User: The target is a C-type lectin domain-containing protein from pufferfish (Tetraodontidae), possibly just one domain of it. What site does this 80-residue minibinder cover?

Target: ASLQQEKDQLQASYDSLKFSCPFEGWVYFGGNFYQVSSTKKSWGESRRDCQQKGADLLIINSREEQVFANQFKKYMWIGLTDVATDGVWKWVDGTKVSTSFPSYWSSGEPNGKKSENCADIKNHGTELSWNDESCSISLFWICEKLVQSCKKQ

Starting binder: MKKEKYLKMLEEFKKNPPTMEQYEEAQKLLMEMMLEHMERREAGEEVDDEEVSELLQKYMKMFNYLAKNYGIFEKWRKKR

Predicted structure:
């Protein structure tokens, strides 16, 4: 097979995964699909895993979503980081954590120094459960995929 | 009670695959129970954390069952 044929096949495979509606190992909830990992990876590797599935790390947009995520009762990466500008926390879609939407930082969080630039759910026994953590440690993670982002066959 | 209605709906879904609206009704009941549980805990009440976790696990298992055995999400897509 030619290199161009292999490239075409890889691209088609990638597009199929990115645009398909997930079901195996995912849960439909509140208009989105969610998947909690069964393994642990760094924040960056976790994000890449979500992206390979046509998803991204969880963006928490509502109290309902925060309470739902806590019920998995795992230390999980979410799609929140201040790597681009220390102290300026942004979701993976580029939006800032805003004062008009409640943040769910645990008491005293974020308390990290320069090296704790990624956020996880840690104190899941409370609604205020976010913690800042070194992006390099391995945690479970949660992917979110919008129903609108998958295509009909 | 919400719990009893929710569990009855899940049992019925095994026998008669739901519409998206019927499944979302069960989802609404689960979310209401999760919110009520959280609010009771924040008010200082003693609550059973495993109860809500078990309800969520049942919900997740039901979705995977319906998707695997009935292709339920594909059916919902065709209705759009």

Expert: Its helices lie across target strands bearing Val27, Tyr28, Phe29 and Phe33, a helical stretch from Arg63 to Phe72, and nearby loops. All structures and binding effects here are computed, not measured.

User: The first trial is Phe63Ile. The binder's phenylalanine rests against target Phe23, Trp26, Val27, Tyr28 and Phe33. What happens?

Expert: Predicted affinity decreases sharply, and the binder cannot be placed reliably. A short, branched side chain probably cannot span this largely aromatic patch.

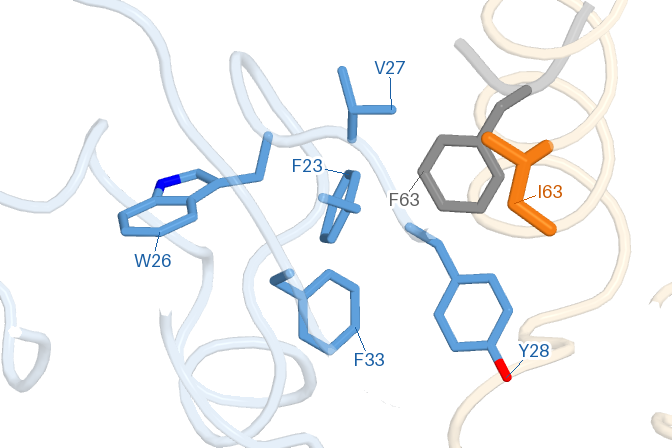
Phe63Ile, with the old side chain gray, the new one orange, and target Phe23, Trp26, Val27, Tyr28 and Phe33 blue. The close-ups each come from a single predicted structure, whose polar contacts are dashed; the description keeps to bonds found in a majority of the models.

User: What about Leu56Ile? This leucine, in the binder's third helix, meets target Phe68, Gln71 and Phe72.

Expert: The design is predicted to bind far more weakly, with no dependable bound arrangement. The two residues are equal in size, so shape likely matters: isoleucine branches closer to the backbone.

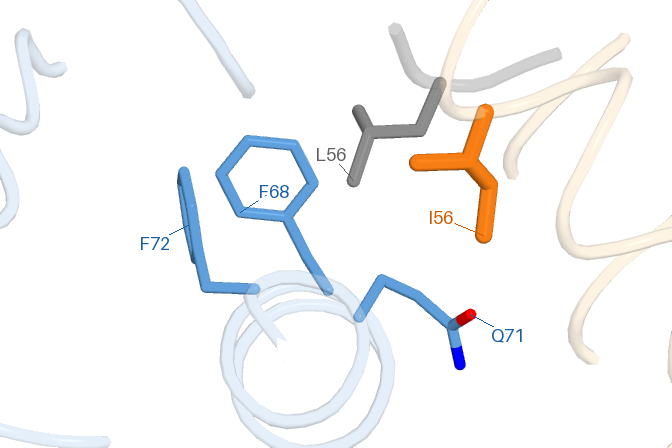
Leu56Ile beside target Phe68, Gln71 and Phe72.

User: And Phe63Met, back at the aromatic patch around target Tyr28?

Expert: Predicted affinity is lower. Of the ring's partners, methionine keeps only Tyr28, suggesting that a flexible hydrophobic chain cannot replace a broad, flat face.

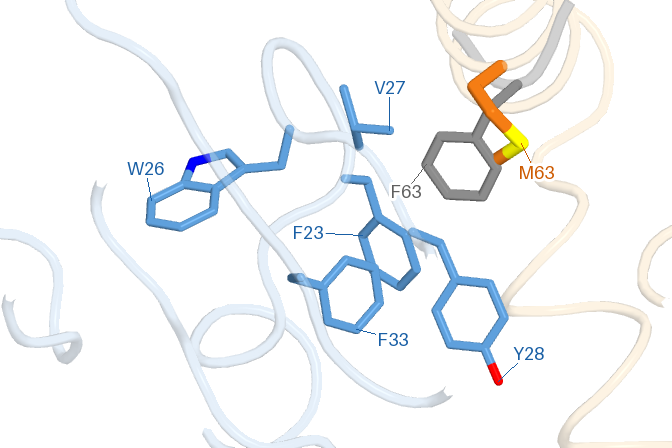
Phe63Met with target Phe23, Trp26, Val27, Tyr28 and Phe33.

User: Binder Glu24 hydrogen-bonds to target Tyr28. What does Glu24Lys do?

Expert: It is predicted to be tolerated, and the starting design remains the current lead. Lysine finds no lasting partner, while binder Gln27 moves its hydrogen bond from the backbone of target Gly30 to that of Tyr28. The glutamate's bond appears dispensable.

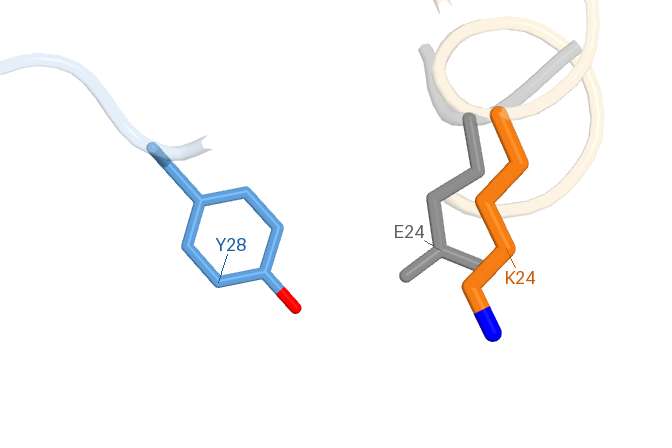
Glu24Lys near target Tyr28.

User: How does Met34Glu fare? The methionine lies against target Phe68 and Gln71.

Expert: It is predicted to be severely damaging. No trustworthy complex emerges, but burying a charge against Phe68 would plausibly be costly.

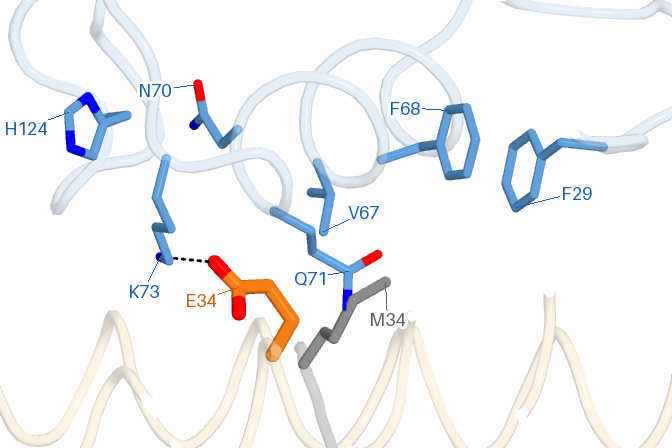
Met34Glu amid target Phe29, Val67, Phe68 and Gln71.

User: Binder Tyr23, in the second helix, leans on target Tyr28. What about Tyr23Phe?

Expert: Predicted affinity increases, making this the current lead. Without its hydroxyl, the ring only grazes Tyr28, and binder Asn64 loses its hydrogen bond to the backbone of target Gly25. These contacts do not explain the gain.

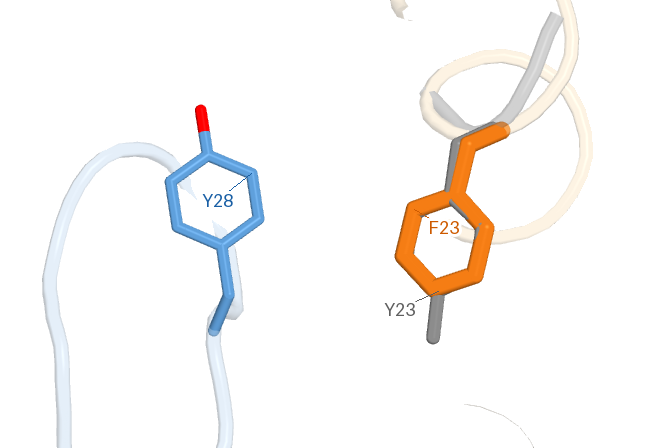
Tyr23Phe next to target Tyr28.

User: What does Leu56Tyr do where the leucine meets target Phe68, Gln71 and Phe72?

Expert: Predicted affinity is much lower, and the binder's placement becomes uncertain. Tyrosine may be too bulky; together with isoleucine, it suggests a space closely fitted to leucine.

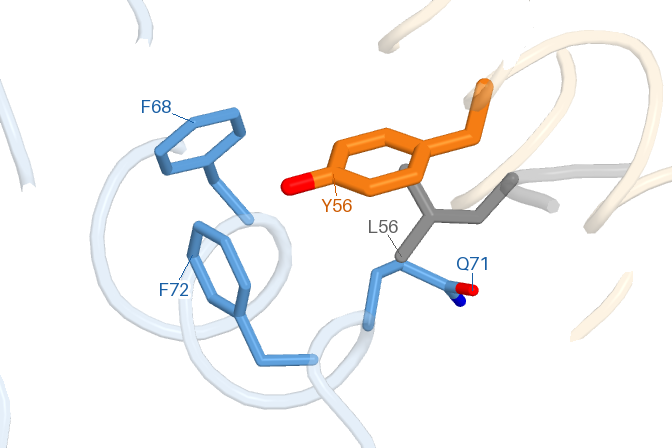
Leu56Tyr with target Phe68, Gln71 and Phe72.

User: In the binder's fourth helix, Phe73 now touches target Cys21, Tyr28 and Phe33. And Phe73Arg?

Expert: Predicted affinity is about the same, so the edit is not kept. Arginine makes no stable contact, but the binder shifts, bringing its Phe23 against target Tyr28 and its Ile72 against target Phe19. That may offset the loss.

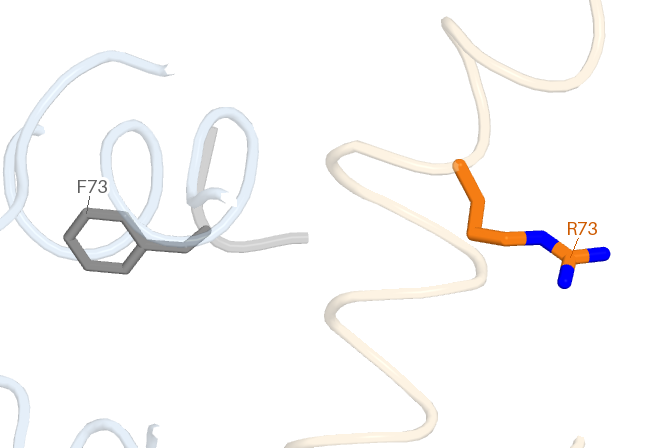
Phe73Arg, with the old binder overlaid on the new pose.

User: Binder Ser53 sits against Lys73 in a target loop. What follows from Ser53Met?

Expert: Predicted affinity decreases steeply. Methionine still touches Lys73, while binder Arg41 now lies near that lysine. Charge repulsion or crowding could contribute, though neither clearly explains so large a drop.

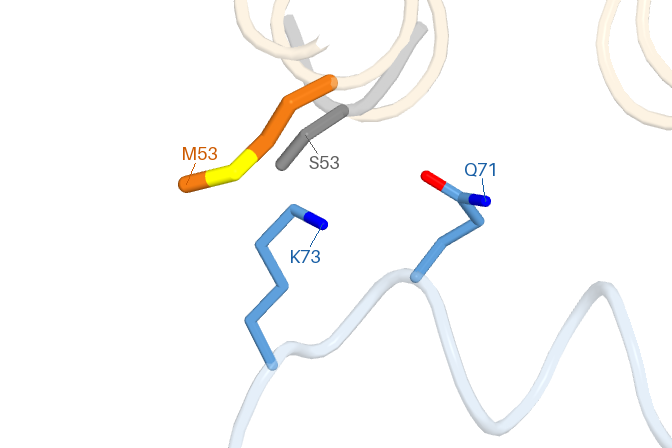
Ser53Met beside target Gln71 and Lys73.

User: What about Arg77Phe? In the current lead, this fourth-helix arginine contacts target Phe19.

Expert: The design is predicted to bind more tightly and becomes the current lead. The new ring settles against target Tyr28, Phe33 and Val147, while binder Phe23 and Glu24 close on Tyr28 and binder Phe73 leaves it. Covering this hydrophobic surface with a nonpolar ring likely supplies the gain.

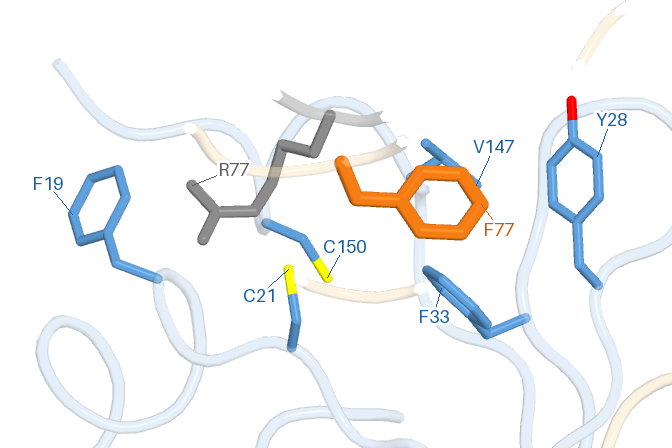
Arg77Phe among target Phe19, Tyr28, Phe33 and Val147.

User: Next door, binder Lys78 touches target Cys21. Does Lys78Gln matter?

Expert: Predicted affinity hardly moves, and the current lead stands. Glutamine has no steady partner, but binder Phe73 picks up Cys21, perhaps compensating.

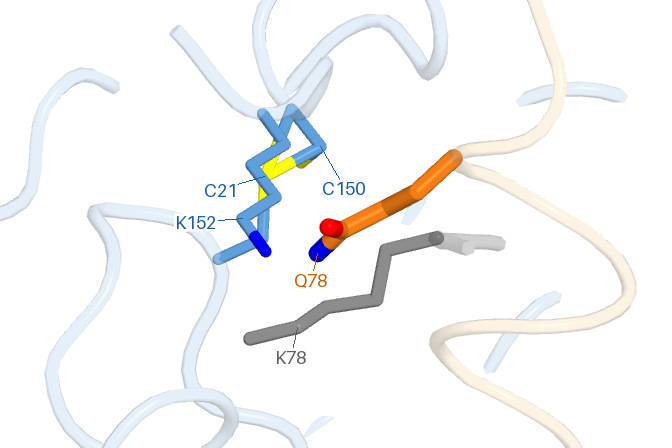
Lys78Gln near target Cys21, Cys150 and Lys152.

User: Binder Met60 bridges target Val27 and Phe72. How does Met60Trp do?

Expert: It is predicted to be highly damaging. Tryptophan reaches the same residues, so the contacts give no explanation; its rigid bulk may fit poorly between strand and helix.

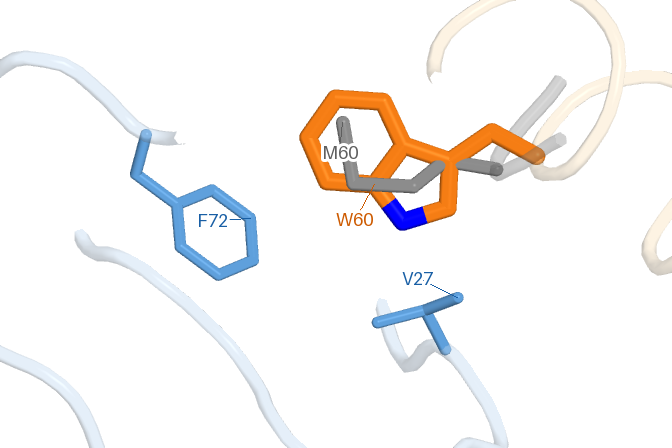
Met60Trp with target Val27 and Phe72.

User: And Phe63Trp, where the ring currently meets target Trp26, Val27, Tyr28 and Phe33?

Expert: This edit is predicted to be tolerated, though it is not carried forward. Tryptophan covers Val27, Tyr28 and Phe33 and hydrogen-bonds to the backbone of Trp26. An aromatic face seems to be what this patch needs.

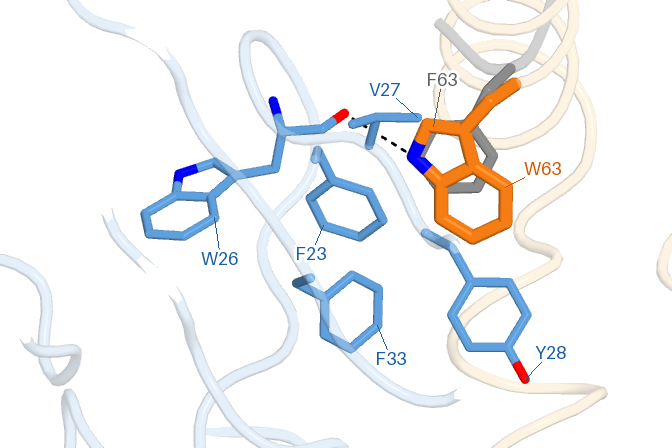
Phe63Trp against target Trp26, Val27, Tyr28 and Phe33.

User: Binder Glu24 now both rests on target Tyr28 and hydrogen-bonds to it. What about Glu24Leu?

Expert: The design is predicted to bind more weakly. The binder shifts, leucine meets target Glu6 and Lys7, and binder Phe77 loses target Tyr28, Phe33 and Val147. Since lysine is tolerated, the cause may be a hydrophobic residue favoring another placement, more than the missing bond.

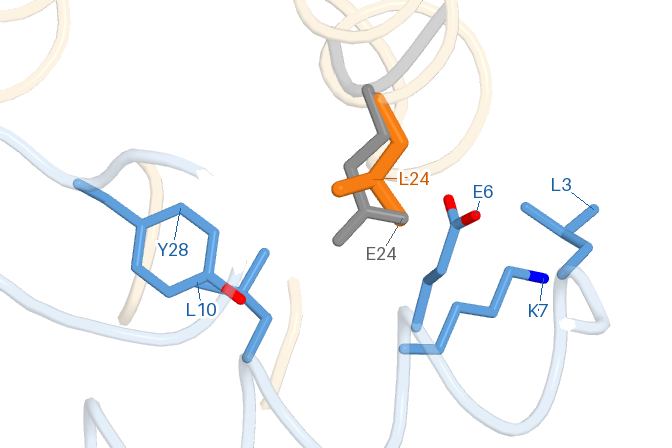
Glu24Leu, with the old binder overlaid on the new pose, near target Glu6, Lys7 and Tyr28.

User: What does Phe63Thr do at the patch formed by target Trp26, Val27, Tyr28 and Phe33?

Expert: Predicted affinity decreases. Threonine merely brushes Tyr28, and binder Glu24 loses its hold on that residue. A small polar side chain presumably leaves the patch uncovered.

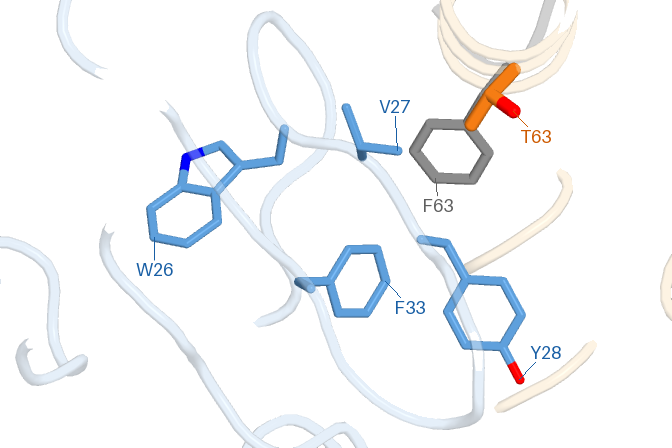
Phe63Thr beside target Trp26, Val27, Tyr28 and Phe33.

User: Binder Met31 contacts target Phe29 and Glu64. And Met31Glu?

Expert: Predicted affinity is lower. Glutamate keeps those neighbors but brings a negative charge close to Glu64, which probably repels it.

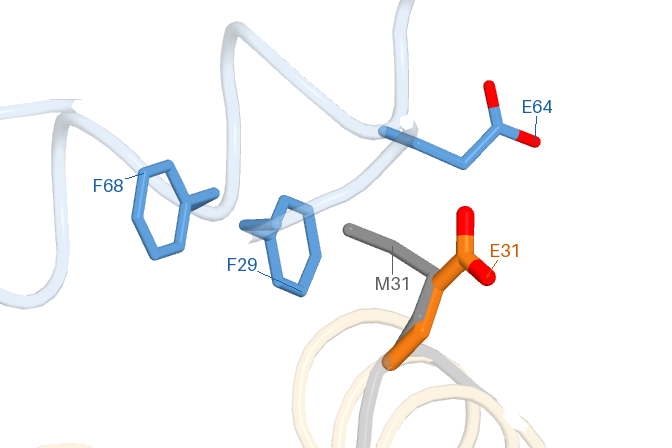
Met31Glu with target Phe29, Glu64 and Phe68.

User: Binder Asn64 only skims target Phe23, Gly25 and Trp26. What comes of Asn64Tyr?

Expert: Predicted affinity is essentially unchanged, so asparagine stays. Tyrosine lies against Gly25, a contact that apparently adds little.

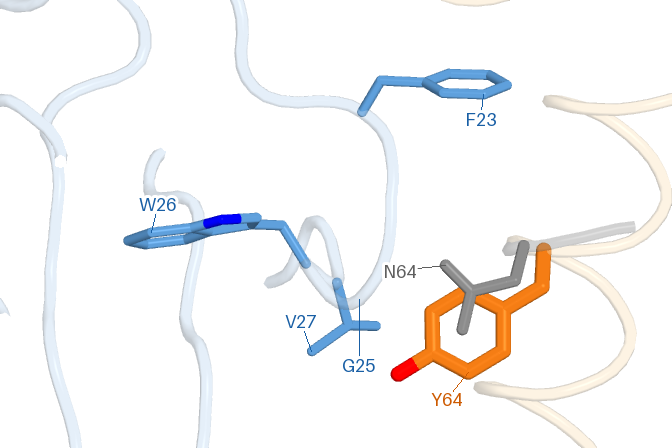
Asn64Tyr near target Phe23, Gly25 and Trp26.

User: Binder Leu30 lightly contacts target Phe29. What about Leu30Gly?

Expert: The design is predicted to bind much more weakly. Glycine makes no lasting contact, binder Glu24 loses target Tyr28, and binder Gln27 switches backbone partners. Glycine likely loosens the second helix, which carries these residues.

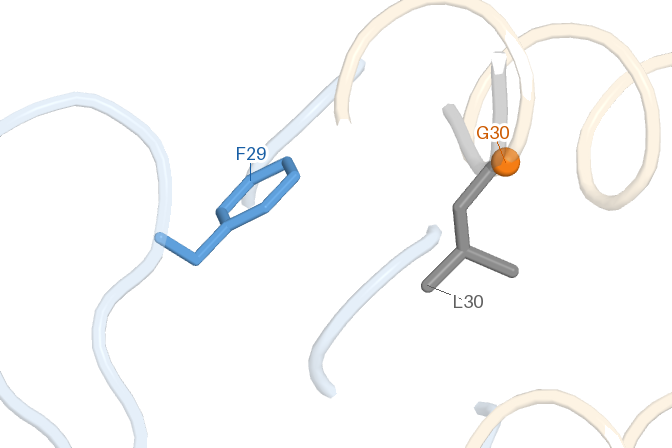
Leu30Gly beside target Phe29.

User: Binder Glu39 forms a salt bridge with target Arg63. How does Glu39Asp fare?

Expert: It is predicted to be advantageous and joins the current lead. The salt bridge persists, while binder Leu35 gains target Arg63 and Glu64, and binder Met38 gains target Val67. Binder Glu42 also no longer holds its charge near target Glu127. The shorter acid may draw the helices into a closer fit.

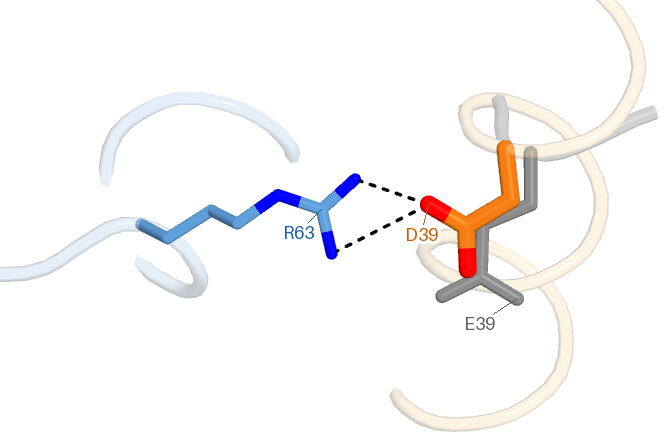
Glu39Asp with target Arg63.

User: Which design is best overall?

Expert: The one carrying Tyr23Phe + Glu39Asp + Arg77Phe. Its predicted affinity is far higher than the starting design's, and its interface is modelled with confidence.

Final binder: MKKEKYLKMLEEFKKNPPTMEQFEEAQKLLMEMMLEHMDRREAGEEVDDEEVSELLQKYMKMFNYLAKNYGIFEKWFKKR

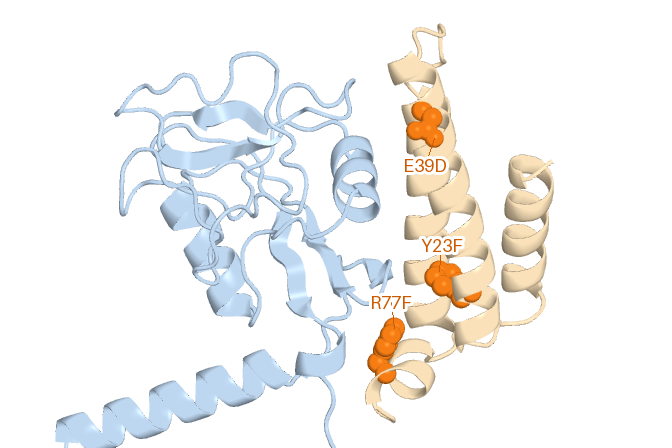
The final complex, with the target pale blue, the binder pale orange, and the side chains from Tyr23Phe + Glu39Asp + Arg77Phe as orange spheres.

User: What does this target want from a binder?

Expert: The predictions favor aromatic cover around target Tyr28: phenylalanine or tryptophan at binder position 63, and phenylalanine at 77. They also prefer phenylalanine to tyrosine at binder position 23, for unclear reasons.

Across target Phe29, Phe68 and Phe72, they favor the fitted hydrophobic side chains of binder Met31, Met34, Leu56 and Met60. At the edge, binder Asp39 offers a short acid to target Arg63. Binder Gln27 and Tyr59 hydrogen-bond to the target backbone, though no trial tests them, while binder positions 64, 73 and 78 each tolerate the one replacement tried.

On the binder, the predictions argue against acids at 31 and 34, nonaromatic residues at 63, reshaping Leu56, added bulk at 53 or 60, leucine at 24, and glycine within the helix at 30.